The target is the DNA polymerase III beta sliding clamp C-terminal domain-containing protein from Ligilactobacillus agilis.

Target sequence: MDELKPYNSHFKKLERGVNNKPIIPMETFNNFLYYGNASVMVKTKVDTHVNQVESNADRLAMVTERYFVDELYSHQITLETKVFKNIFQVIPKGLKTNDYLKITINPDSIIMKPHESLRELMEVKLNIDLGIEEPFMFAVNPVYVRDVLMLLSSLKIKSFKLKYTDSNLRPLMFEADDIQVVVAPVRLPNM

Starting minibinder: SSGFVVILVLSDIIEKINEKSEKEIDEEAEKFEDEIEGLDDEKEIQKAIERYKKKVEEIVEKNN

Co-folded model of the target and the binder:
């Protein structure tokens, strides 16, 4: 059960979410553990089997095809887990469910702004060469991203890829080793 | 209605945040959230952000 402990901890956090329906309960399919809700989906290779009374094999195959195929994501950056987690440490937790975080990735920086509670007057900037040509701006619920970073940290993952598309209304994928986590972005006015 | 001051918080300090700093920053972030919940005015929000920035800088410096 030590293999599953970080994933169980993360899954419990997802169950507490306001929009936690539908829930994909933890289940293994083709040597991958799946779980998630409408906003966050996890697929990761595990050696431990997790059975459900009623298997969702067809649904898990559909989830894989819809979210976890690399060809869906045309862009990526590589980030250090500790550095990215530390940015979120400085940003207030946004304990209200409506205080989303605007994130801009530029070729030479990451900029994060809380959207609502601070009227976008607070900005956190990290100077970093990301190896991309074009800026990309998206919005997220910071609780979901913070929880993913805590999962990666508990798994001792020092770096990960953030994969994205040309649209800031399509999912974002955090990928490291055999672990894939998809987070739904938030649509904000005038984005 | 003319330009707002955009506060650039601490790219240089982010790499220095360690386990000792994290708990203290969490505590200050909670105080900051409580402070801003009561604020309507952008100048007062900006002052609160500046106070929070300074406290985070002090916490990181103290623990390094």
């Amino acid at each position: 059960m030590d293999e599953l402990k970080p994933y169980n901890s993360h899954f419990k956090k997802l169950e507490r979410g306001v929009n936690n329906k539908p829930i994909i309960p933890m289940e293994t399919f083709n040597n991958f553990l799946y779980y998630g809700n409408a906003s966050v989906m996890v697929k990761t290779k595990v050696d431990t089997h997790v059975n459900q009374v009623e298997s969702n094999a067809d649904r898990l195959a559909m989830v894989t095809e819809r979210y976890f195929v690399d060809e869906l994501y045309s862009h990526q950056i590589t980030l250090e887990t500790k550095v990215f987690k530390n940015i979120f440490q400085v940003i207030p937790k946004g304990l209200k469910t409506n205080d989303y975080l605007k994130i801009t990735i530029n070729p030479d920086s990451i900029i994060m702004k809380p959207h609502e509670s601070l009227r976008e007057l607070m900005e956190v900037k990290l100077n970093i060469d990301l190896g991309i040509e074009e800026p990309f701006m998206f919005a997220v619920n910071p609780v979901y991203v913070r929880d993913v970073l805590m999962l990666l940290s508990s798994l001792k993952i020092k770096s990960f890829k953030l994969k994205y598309t040309d649209s800031n209304l399509r999912p974002l994928m955090f990928e490291a080793d055999d672990i894939q986590v998809v987070v739904a972005p938030v649509r904000l006015p005038n984005m | 209605s003319s330009g707002f001051v955009v506060i650039l918080v601490l790219s240089d300090i982010i790499e220095k945040i360690n386990e000792k700093s994290e708990k203290e920053i969490d505590e200050e972030a909670e105080k900051f959230e409580d402070e801003i919940e009561g604020l309507d005015d952008e100048k007062e929000i900006q002052k609160a952000i500046e106070r929070y920035k300074k406290k985070v800088e002090e916490i990181v410096e103290k623990n390094n």

All structures and binding outcomes here are computer predictions, not measurements.

## Step 1: p.Val6His + p.Ile36Gln

Val6, in the binder's strand, rests against target Glu123, and Ile36, in helix 1, against target Leu118. When these mutations are modeled, the complex is destabilized, so the starting design remains the reference, the best design so far. His6 only grazes target Leu121, while Gln36 still reaches Leu118. Lost strand packing or a polar amide beside a leucine could be responsible.

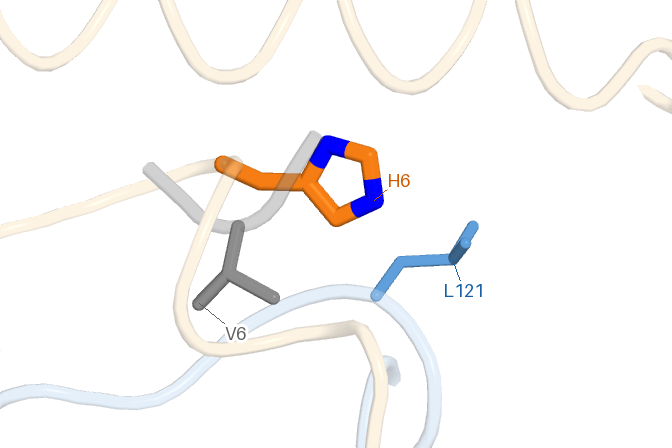
p.Val6His near target Leu121, with the old binder overlaid on the new pose (old side chain gray, new orange, target blue). In every panel, a dashed line is a polar contact in that particular model; the description keeps to bonds found in a majority of the models.

## Step 2: p.Ile17Leu + p.Val56His

Binder loop residue Ile17 touches target Asn86 and hydrogen-bonds to it through the backbone, while Val56 in helix 2 brushes target Val90. Predicted affinity falls far below that of the reference. The variant cannot be placed reliably on the target. Altered branching in the loop or a bulky polar ring in the helix might disturb the fit.

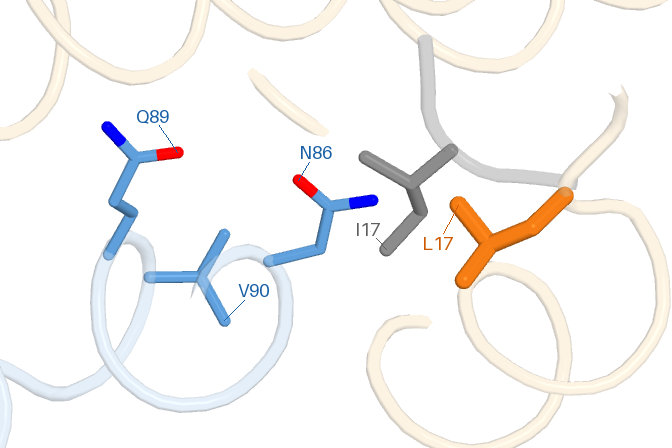
p.Ile17Leu with target Asn86, Gln89 and Val90.

## Step 3: p.Ser11Gln + p.Glu22Arg

Ser11, in the binder's loop, pairs backbones with target Lys125 and touches Leu126. Glu22, in helix 1, forms a salt bridge with target Lys85 and contacts Gln89. This variant's computed binding is stronger, and it becomes the reference.

Gln11 hydrogen-bonds to both the backbone and side chain of target Asn127. Arg22 keeps the Gln89 contacts and trades the salt bridge for a hydrogen bond to target Asn86. Longer hydrogen-bond donors plausibly suit these amides, though neither mutation can be credited alone.

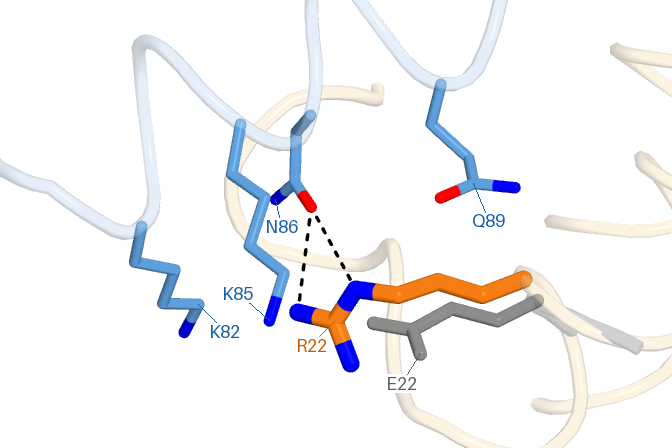
p.Glu22Arg with target Lys82, Lys85, Asn86 and Gln89.

## Step 4: p.Glu30Met + p.Ile45Val

Glu30 in binder helix 1 has no lasting target contact, whereas Ile45 in helix 2 lies against target Arg119 and Leu121. The result is predicted to be a looser binder than the reference. Met30 stays unengaged, and Val45 keeps Leu121 but loses Arg119. Valine's shorter reach is a likely cause, although Met30 may contribute.

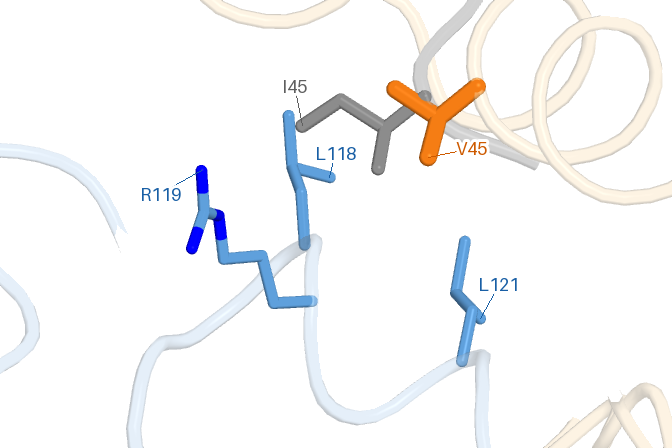
p.Ile45Val with target Leu118, Arg119 and Leu121.

## Step 5: p.Val5Gln

Val5, just before the binder's strand, leans on target Glu123. In this variant, modeled recognition of the target is poorer than in the reference. Gln5 only skims target Leu121, and binder Val6 loses its backbone pairing with Glu123. A β-branched valine probably helps hold this stretch extended for pairing.

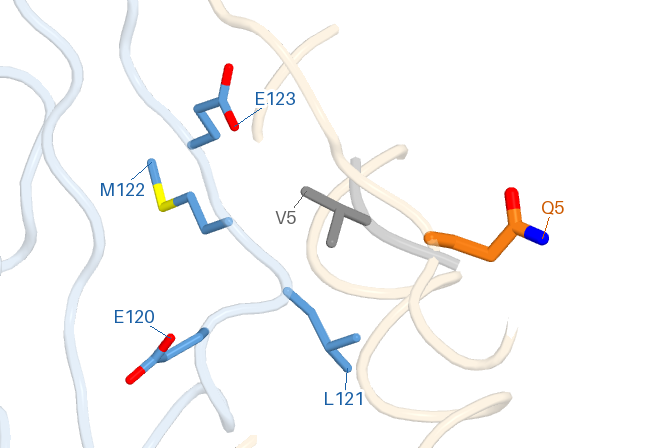
p.Val5Gln with target Glu120, Leu121, Met122 and Glu123.

## Step 6: p.Ile49Trp

Ile49, in binder helix 2, nestles against target Leu121 and Met122. When tryptophan is modeled here, the complex is severely destabilized. No dependable binding geometry emerges. The indole is presumably too large for the space that isoleucine fills.

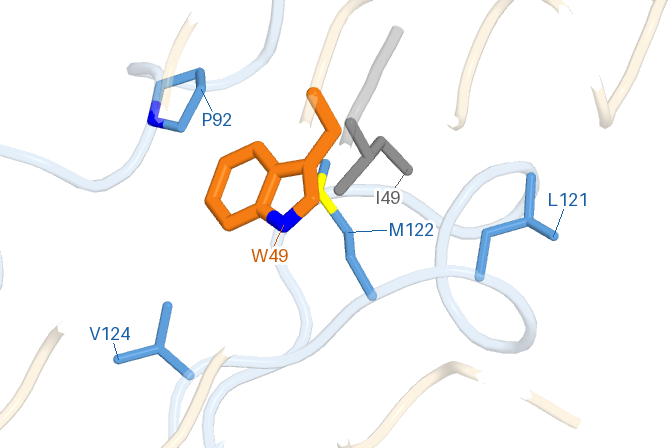
p.Ile49Trp with target Pro92, Leu121, Met122 and Val124.

## Step 7: p.Ile45Thr + p.Tyr52Pro

Both positions lie in binder helix 2. Ile45 contacts target Arg119 and Leu121, while Tyr52 touches target Met122 and hydrogen-bonds to the Val90 backbone. Expected affinity is greatly diminished versus the reference, and the binder's placement becomes uncertain. Proline lacks a backbone NH and may break the helix, while threonine makes a hydrophobic contact smaller and more polar. Either could hurt.

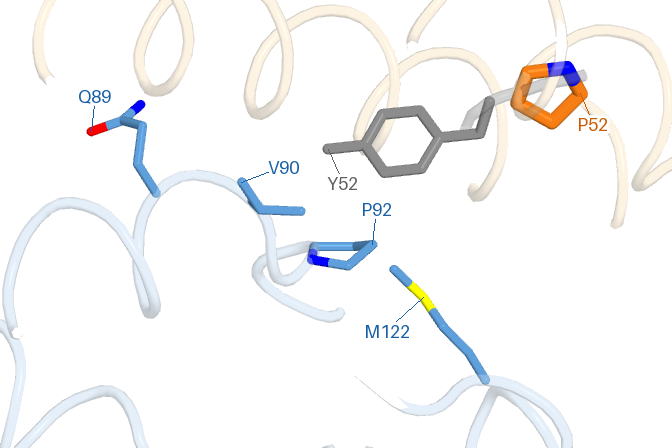
p.Tyr52Pro, overlaid on the earlier design's pose, with target Gln89, Val90, Pro92 and Met122.

## Step 8: p.Val9Asp

In the reference, binder strand residue Val9 makes only glancing contact with target Lys125 and Asn127. The variant's predicted binding is stronger, so Asp9 is carried forward. It too merely brushes Lys125, and the contacts do not explain the gain. Longer-range attraction between carboxylate and lysine is possible, but no salt bridge appears.

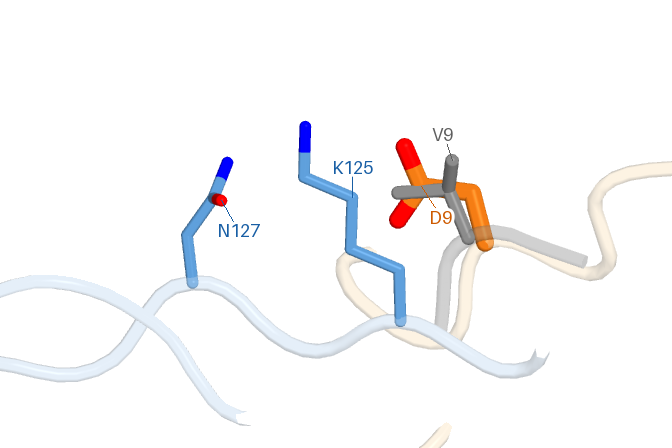
p.Val9Asp with target Lys125 and Asn127.

## Step 9: p.Ile49Met

Binder Ile49 now sits against target Leu118, Leu121 and Met122. Methionine is computed to give a much looser binder than the reference. Met49 retains only Met122, losing both leucines. Together with the tryptophan result, this suggests that hydrophobicity is not enough and that isoleucine's compact, branched shape matters.

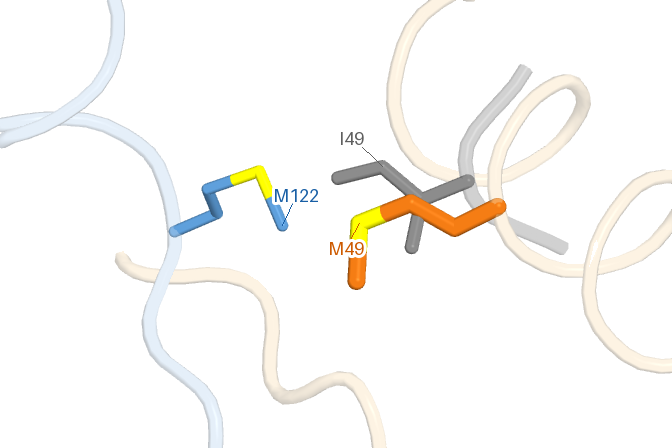
p.Ile49Met beside target Met122, with the old binder overlaid on the new pose.

## Step 10: p.Tyr52Phe

Binder Tyr52 hydrogen-bonds to the backbone of target Val90 and rests on Met122. With phenylalanine, predicted recognition is about equal to that of the reference, which stays unchanged. Phe52 keeps Met122 but loses the hydrogen bond, and binder Glu37 loses its salt bridge to target Lys96. The ring seems to matter more than the hydroxyl.

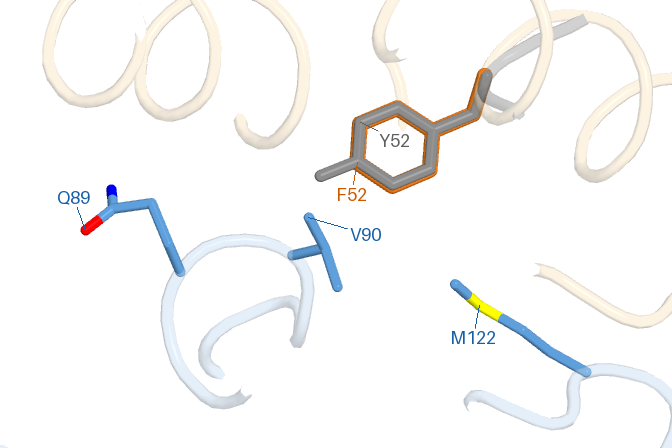
p.Tyr52Phe with target Gln89, Val90 and Met122.

## Step 11: p.Leu8Glu + p.Glu33His

Leu8, in the binder's strand, pairs backbones with target Glu123 and Lys125 and touches Val124. Glu33, in helix 1, lies along target Pro92, Gly94 and Leu95 and hydrogen-bonds to the Lys93 and Gly94 backbone. When both mutations are modeled, the complex is strongly destabilized.

Glu8 disengages from the target, and binder Val6 loses its backbone pairing too. His33 keeps Pro92 and Leu95 but not the hydrogen bonds. A charge facing Val124 may peel the strand away, and histidine probably replaces a carboxylate poorly as an acceptor for backbone amides. The effects cannot be separated here.

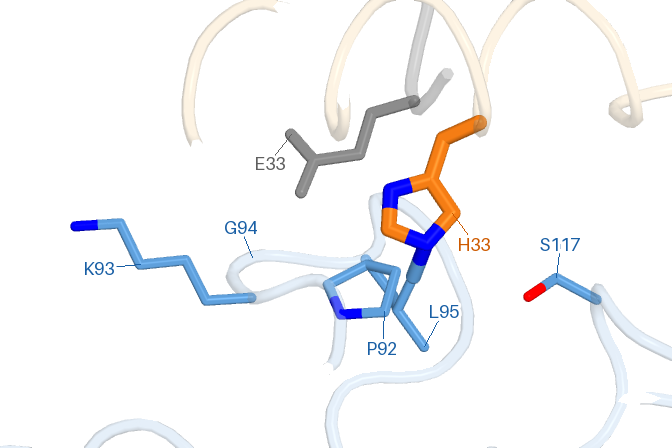
p.Glu33His with target Pro92, Lys93, Gly94 and Leu95.

## Step 12: p.Ile7Leu + p.Ile25Tyr

Binder Ile7, in the strand, touches target Glu123, and Ile25, in helix 1, meets target Gln89 and Val90. Predicted affinity drops sharply versus the reference.

Both new residues keep those partners, but binder Arg22 and Asp26 lose their hydrogen bonds to target Asn86 and Gln89, respectively. The bulky tyrosine may shift helix 1. However, salt bridges to target Lys85 and Lys93 also appear, so the contacts do not readily explain so large a loss.

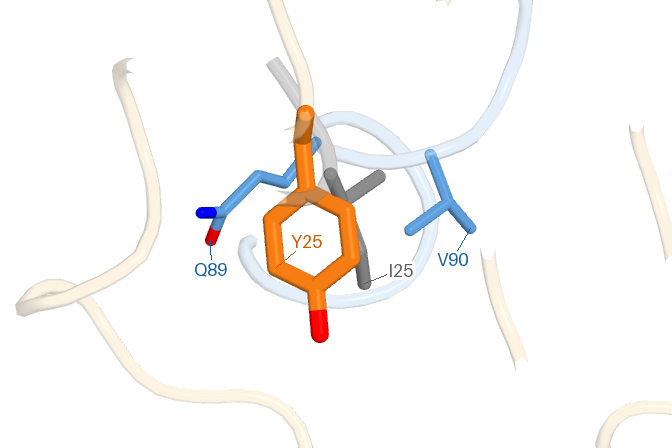
p.Ile25Tyr with target Gln89 and Val90.

## Step 13: p.Leu8Val + p.Gln11Thr

Binder Leu8 pairs with the target strand and touches its Val124, while binder Gln11 hydrogen-bonds to target Asn127. This variant's modeled binding is stronger, making it the new reference.

Val8 preserves the pairing and Val124 contact and adds target Met122, while Thr11 keeps the Asn127 bonds. Elsewhere, binder Ile14 gains target Val83, and binder Asp26 forms a salt bridge with target Lys93. Both new residues are β-branched and may steady the extended chain, though their individual shares are unknown.

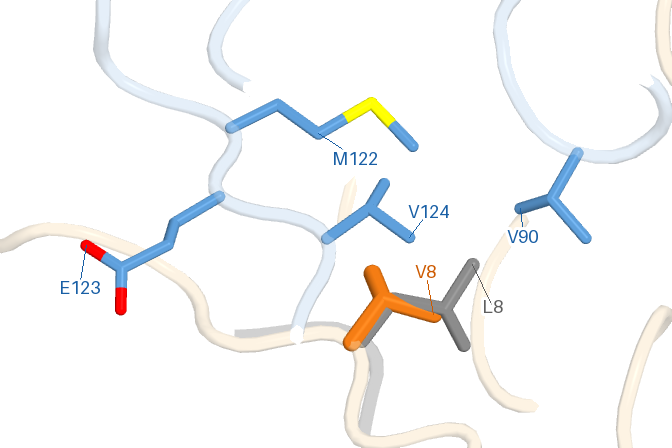
p.Leu8Val with target Val90, Met122, Glu123 and Val124.

## Step 14: p.Leu10Asn

Leu10, just past the binder's strand, tucks against target Ile87, Val90 and Val124 and pairs backbones with Lys125. In this variant, computed recognition is far poorer than in the reference. Asn10 merely grazes Lys125, and binder Val8 loses its packing against target Met122 and Val124. A polar amide probably cannot settle into this hydrophobic patch, which loosens its neighbors too.

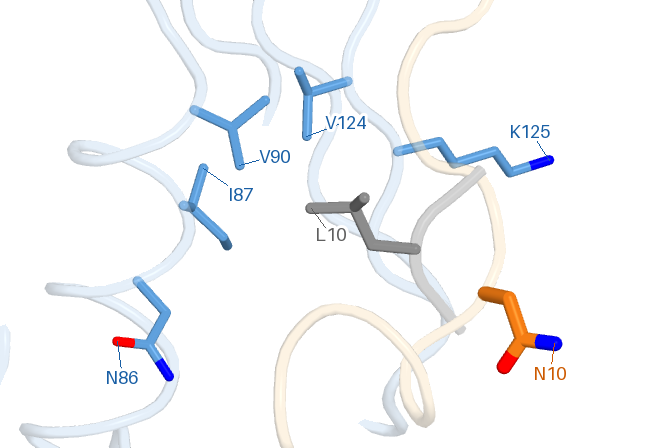
p.Leu10Asn with target Ile87, Val90, Val124 and Lys125.

## Step 15: p.Leu10Ala

This mutation replaces the same binder leucine, which covers target Ile87, Val90 and Val124. When alanine is modeled, the complex is destabilized, and Leu10 stays. Ala10 keeps the backbone pairing with target Lys125 but cannot reach the patch. The penalty is milder than with asparagine, plausibly because alanine removes packing without adding a polar group.

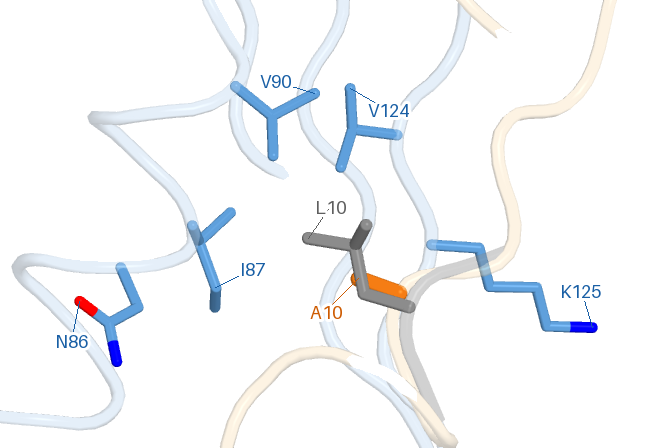
p.Leu10Ala with target Ile87, Val90, Val124 and Lys125.

## What the target wants

The best design comes from step 13 and carries p.Leu8Val + p.Val9Asp + p.Ser11Thr + p.Glu22Arg relative to the start. It is predicted to bind far better than the starting design, with a confidently modeled interface.

Final sequence: SSGFVVIVDLTDIIEKINEKSRKEIDEEAEKFEDEIEGLDDEKEIQKAIERYKKKVEEIVEKNN

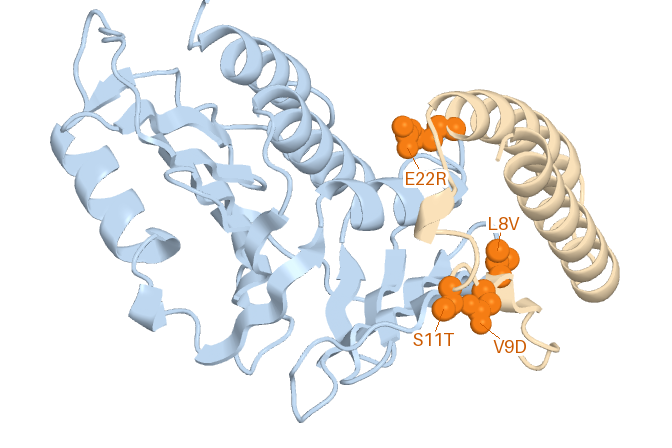
The final complex, with the target pale blue, the binder pale orange and side chains that differ from the start as orange spheres.

The predictions favor a binder strand that pairs with the target backbone from Leu121 to Lys125 through binder positions 6, 8 and 10. The preferred design has valines at 5, 6 and 8, and Leu10 filling the patch formed by target Ile87, Val90 and Val124. In helix 2, the models prefer isoleucine at 49, and probably 45, against the target's Leu121 region, with an aromatic ring at 52 on target Met122.

Around this core, the favored polar residues are Asp9, a hydrogen-bonding side chain at 11 for target Asn127, Arg22 for target Asn86, and Glu33 for the target's Lys93 and Gly94 backbone. Of these, only Asp9 is tested alone.

The predictions argue against glutamine at binder position 5, small or polar residues at 10, and tryptophan or methionine at 49. With less certainty, since they come from paired mutations, they also disfavor a charge at 8, tyrosine at 25, proline at 52, and histidine at 6, 33 or 56.